# A nanobody against UPF0122 protein GYA09_06720, one variant at a time

The target is UPF0122 protein GYA09_06720, from Bacillota.

Target sequence: MTVRDQMKKICYSSPEYVHEIALLRDLYEDLLTPRQREVAELRFDEDLSLSEIAQRLGISRQGCDDAIKRCVKALFLYEQKLGMKQKIERFDQCLKEIKELCETMDSSNWQEHRERALMIIDQNDAWGEYDNGV

Starting nanobody, numbered sequentially along the chain: QVQLVESGGALVQPGGSLRLSCAASGFTDIFATYRWYRQAPGKEREWVAGIRLFTNRISYEDSVKGRFTISRDDARNTVYLQMNSLKPEDTAVYYCAKLDYGMWGRGGNYWGQGTQVTVSS

Structures and outcomes here are computed rather than measured, each effect reflecting how well a predicted interface scores.

## The three binding loops

The first variant combines R35L in CDR1 with F54I and R57N in CDR2, and it scores far below the starting design. In the start, binder R35 hydrogen bonds to the backbone of target F44, binder F54 rests on target D26, and binder R57 forms salt bridges with target E29 and D30. The variant cannot be placed reliably on the target, so its contacts are unknown. Removing two positive charges beside an acidic surface is a plausible cause, but no single change can be blamed. The start remains the current lead.

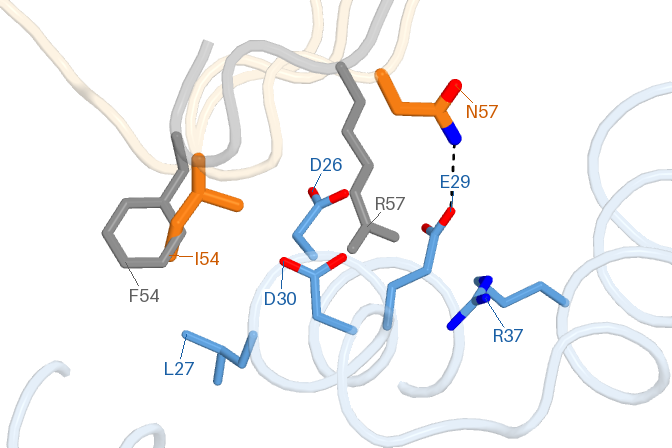
F54I and R57N near target D26, E29 and D30, with old side chains in gray, new ones in orange and target residues in blue. Each close-up shows one of several predicted models, with close polar atoms joined by dashes; the text goes by what most predictions agree on, which may be fewer bonds.

With M103Y in CDR3, computed binding stays about level. The methionine only grazes target D92, while the tyrosine lies against both E89 and D92. Binder D29 also ends up near target D92, and repulsion between these acids may offset the extra packing. The current lead keeps its methionine.

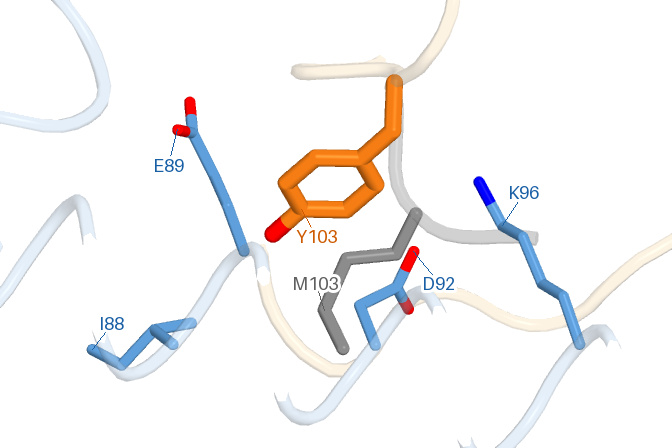
M103Y among target I88, E89, D92 and K96, with the old binder laid onto the new pose.

F27Q, in CDR1, scores above the current lead. The phenylalanine leans on target K99, whereas the glutamine has no lasting partner. Elsewhere, binder F54 gains target L27, binder F31 loses target D26 and L27, and binder R52 stops packing against target R25. These contacts do not explain the gain, though a polar side chain may be more comfortable away from the interface. F27Q is carried forward.

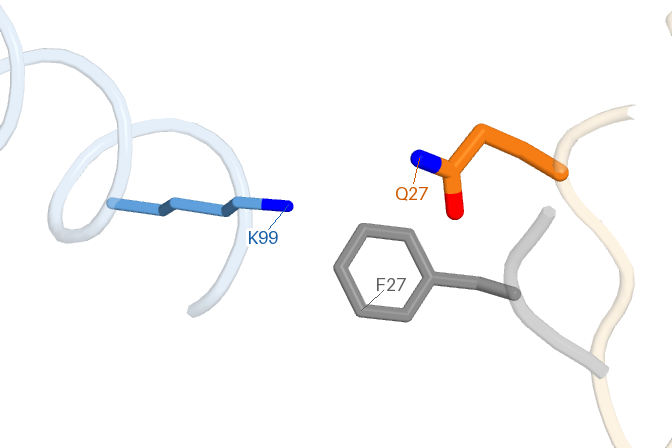
F27Q beside target K99.

## CDR2 and CDR3 around target D26 and H19

Making F54N in CDR2 together with W104H and G107Y in CDR3 sends computed binding down. Binder F54 covers target D26 and L27, but asparagine hardly reaches D26. Binder W104 spreads over target E89, R90, D92, Q93 and K96, while histidine keeps only the packing and hydrogen bond at D92. The new Y107 settles on target H19, and the backbone of binder D100 gains a hydrogen bond to the same residue. The loss of two large nonpolar surfaces probably outweighs those additions, and none of the changes is kept.

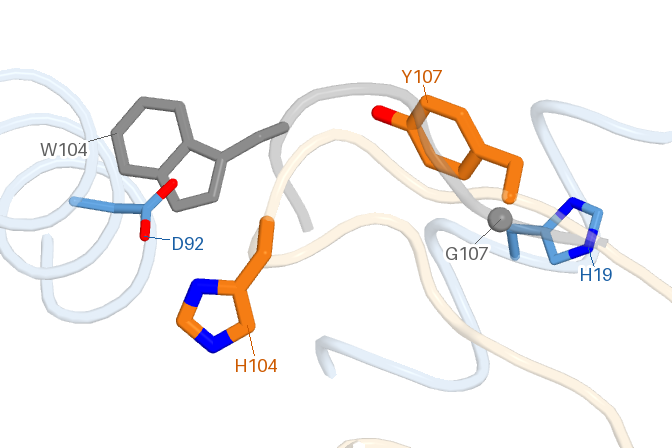
W104H and G107Y with target D92 and H19, the old binder overlaid on the new pose.

The variant carrying Y34F in CDR1, T55V in CDR2 and G107A in CDR3 scores above the current lead. Position 34 has no consistent target contact either way, and valine at 55 sits on target D26 just as the similarly shaped threonine does. Alanine at 107 packs against target H19, which glycine scarcely reaches. Hydrogen bonds appear between the binder D100 backbone and target H19, and between binder Y37 and target D47. Meanwhile, binder F31 loses target I88, binder F54 loses target L27, and binder W104 gives up its hydrogen bond to target D92. This comparison alone cannot divide the credit, and all three changes enter the current lead.

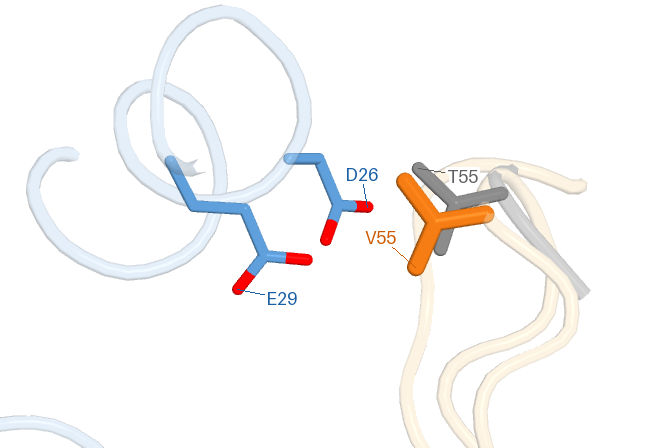
T55V next to target D26 and E29.

Pairing R57Y in CDR2 with Y101R in CDR3 takes computed binding sharply down. Binder R57 has salt bridges to target E29 and D30, which tyrosine exchanges for packing on target E41 and D45. Binder Y101 lies across target A22, L23 and D26 and hydrogen bonds to D26; arginine retains only L23. Binder W104 also leaves target D92. The pair seems to remove a charge where the target is acidic and add one where it is partly nonpolar, and the current lead stands.

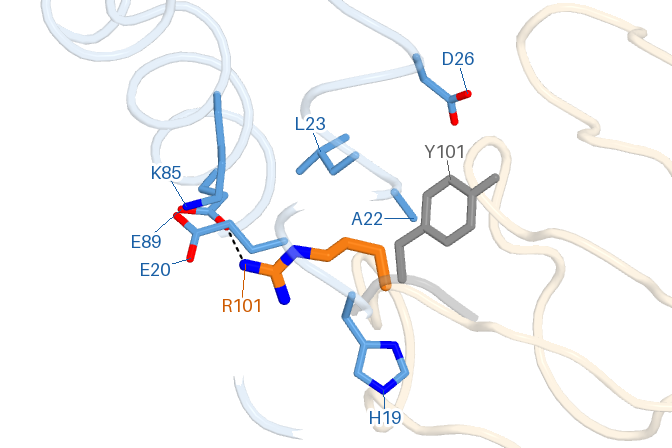
Y101R and the surrounding target residues, including A22, L23 and D26.

D100Y with A107Q, both in CDR3, scores far below the current lead. Glutamine still meets target H19, but position 100 loses its backbone hydrogen bond to that residue and the whole binder shifts. Binder Y101 no longer packs against target D26, and binder M103 comes off target L23 and I88. New contacts from binder F31 to target I88 and from binder R57 to target E41 do not appear to compensate. Two larger side chains may crowd the loop around H19, and neither is kept.

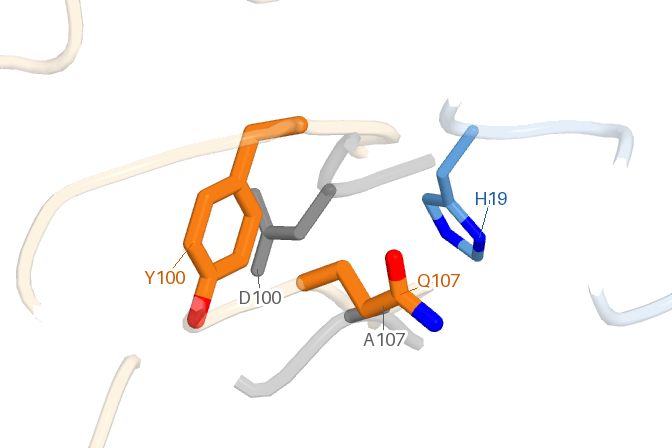
A107Q and D100Y around target H19.

On its own, A107G brings computed binding down. Without the methyl group, position 107 only brushes target H19, and the hydrogen bond from the binder D100 backbone to H19 disappears. This reversal isolates one of the three changes adopted together and shows that the alanine contributes. It probably fills a small gap and steadies the loop, since alanine allows less backbone freedom than glycine. A107 stays.

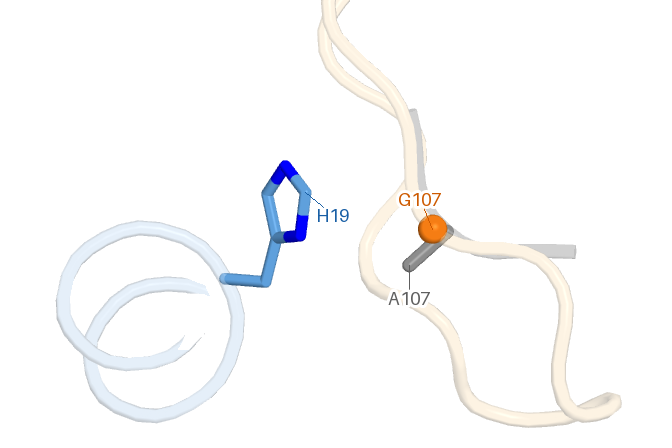
A107G beside target H19.

Y101I, also a lone change in CDR3, scores below the current lead. Isoleucine touches target H19 and L23, but lacks the tyrosine's packing on target A22 and D26 and its hydrogen bond to D26. Nearby, binder M103 trades target L23 for D92, and binder W104 trades target D92 for L95. Nonpolar character alone seems insufficient, and the reach of a flat ring probably suits this stretch of helix better. Y101 is retained.

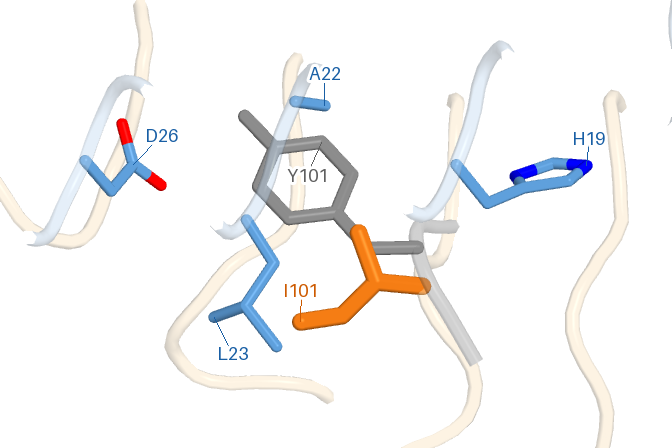
Y101I against target H19, A22, L23 and D26.

Computed binding goes down when D100N and G108R are made together in CDR3. Position 100 loses its backbone hydrogen bond to target H19, while position 108, previously in only faint contact, gains one. Binder N109 also hydrogen bonds to target H19, binder W104 bonds to target D92, and binder F31 reaches target I88. The contacts therefore do not account for the drop. The loop may depend on the aspartate's charge or the glycine's flexibility, and the current lead keeps both residues.

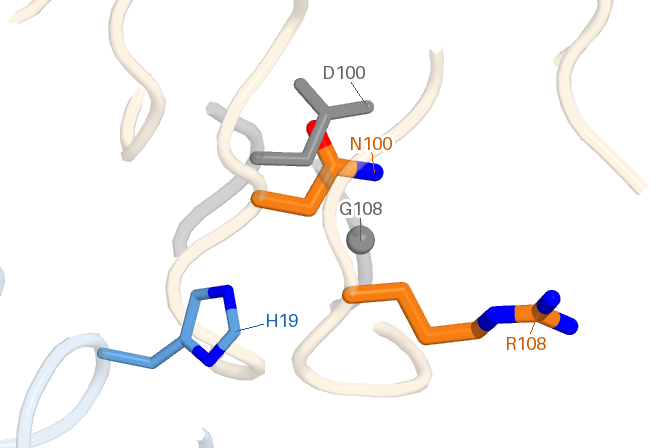
D100N and G108R near target H19.

## CDR1 and CDR2 along the acidic surface

A variant with R35L in CDR1 and V55R in CDR2 scores far below the current lead. Leucine drops the hydrogen bond to the backbone of target F44. Where valine rests on target D26, arginine bonds to that residue's backbone and forms salt bridges with target E29 and D30. The binder moves, however: CDR1 meets target D92 and K96, while framework residues Y37 and W47 lose their hydrogen bonds to target D47 and D45, respectively. The new salt bridges apparently cannot make up for the disturbed framework contacts, and both changes are set aside.

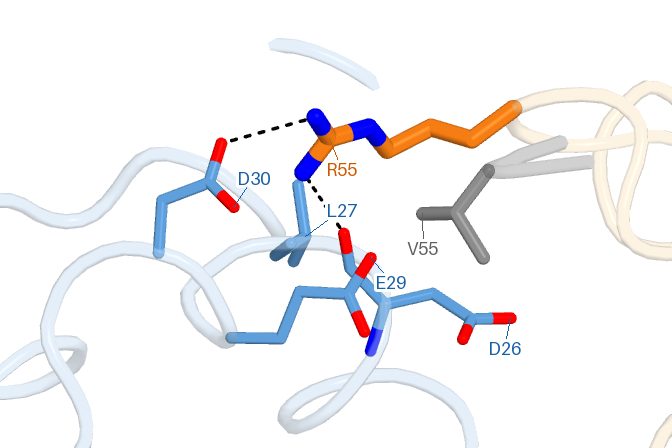
V55R with target D26, L27, E29 and D30.

V55H alone moves computed binding down. Histidine keeps the packing on target D26 and adds a hydrogen bond to its backbone, and binder F31 picks up target I88, so the contacts offer no clear reason. A compact, branched side chain may simply fit here with less strain. The current lead keeps V55.

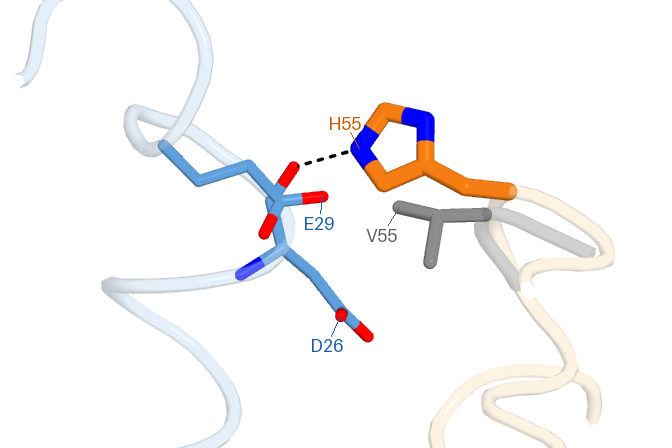
V55H near target D26 and E29.

## CDR3 near target I88 and D92

Together, T33S in CDR1 and W104F in CDR3 score above the current lead. Position 33 has no stable target partner before or after. Tryptophan at 104 rests only on target D92, whereas phenylalanine reaches both I88 and D92 and makes a backbone hydrogen bond with target K96. Binder F31 regains target D26 and L27, and binder M103 adds target K85. The smaller ring may let the loops seat more closely, although an indirect effect of serine cannot be excluded. Hydrogen bonds from binder R35 to target F44 and from binder Y101 to target D26 vanish, suggesting that neither is essential. Both changes are carried forward.

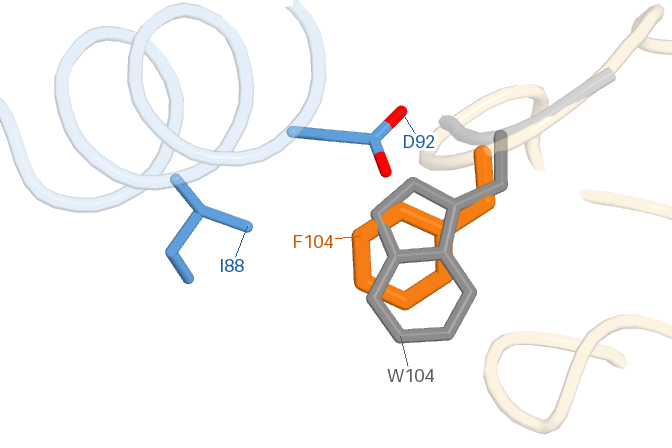
W104F beside target I88 and D92.

## The region around target D26, E29 and D45

With F31N in CDR1 plus R52F and R57N in CDR2, computed binding goes a long way down. In the current lead, binder F31 covers target L23, D26 and L27, binder R52 forms salt bridges with target D26, E29 and D45, and binder R57 now pairs with target E41. The variant yields no trustworthy arrangement to compare. Stripping away a nonpolar contact and two complementary charges at once probably leaves too little to orient the binder, and the current lead is unchanged.

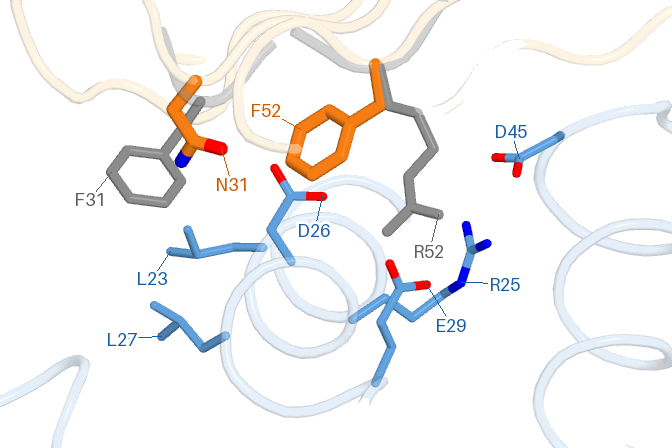
R52F and F31N near target L23, D26, L27, E29 and D45, with the variant laid onto the earlier design's pose.

R52K in CDR2, combined with G108A in CDR3, scores far below the current lead. Lysine preserves the salt bridges to target E29 and D45 but misses D26, perhaps because its single amine cannot span as many partners as arginine's broad guanidinium group. Alanine at 108, like glycine, only skims target H19. Binder N109 replaces the D100 backbone as a hydrogen bond partner of H19, binder F31 loses target D26, and binder R35 recovers its bond to target F44. Either change could be responsible, and neither is kept.

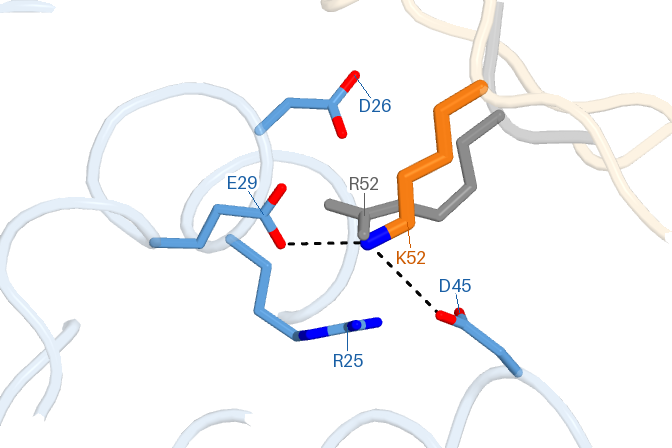
R52K among target R25, D26, E29 and D45.

## What this target wants from a binder

The best design overall carries F27Q, T33S, Y34F, T55V, W104F and G107A. It scores far above the start, and its interface is predicted with confidence.

Its sequence: QVQLVESGGALVQPGGSLRLSCAASGQTDIFASFRWYRQAPGKEREWVAGIRLFVNRISYEDSVKGRFTISRDDARNTVYLQMNSLKPEDTAVYYCAKLDYGMFGRAGNYWGQGTQVTVSS

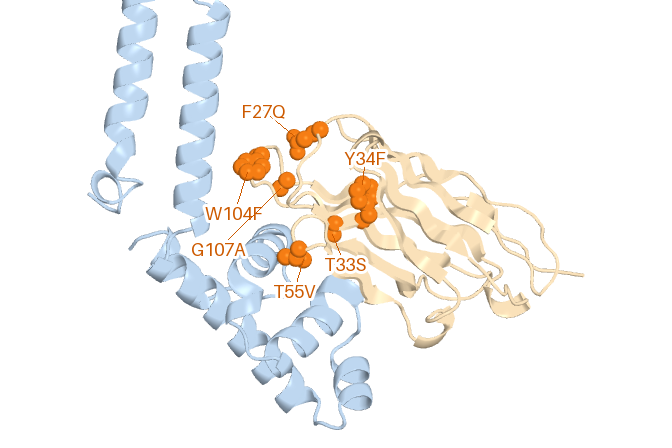
The whole final complex, with the target in pale blue, the binder in pale orange and the side chains that differ from the start as orange spheres.

The predictions favor arginines at binder positions 52 and 57, facing the acidic patch of target D26, E29, E41 and D45. Beside them, binder F54 and a compact V55 rest on target D26, while framework Y37 and W47 hold target D45 to D47. Aromatic rings at binder 31 and 101 cover target A22, L23, D26 and L27. Binder M103 and F104 extend that packing toward target I88 and D92, with tyrosine tolerated at 103 in the starting design. Around target H19, the favored arrangement is binder L99, the D100 backbone hydrogen bond and a small alanine at 107.

The predictions disfavor glycine at binder 107, isoleucine at 101 and histidine at 55, each tested alone. With less certainty, because the changes come in groups, they also argue against replacing the binder's arginines at 35, 52 and 57, putting polar residues in place of its interface aromatics, or altering D100 and G108. Extra contacts are not enough to raise computed binding, so a change is best judged by what happens across the whole interface.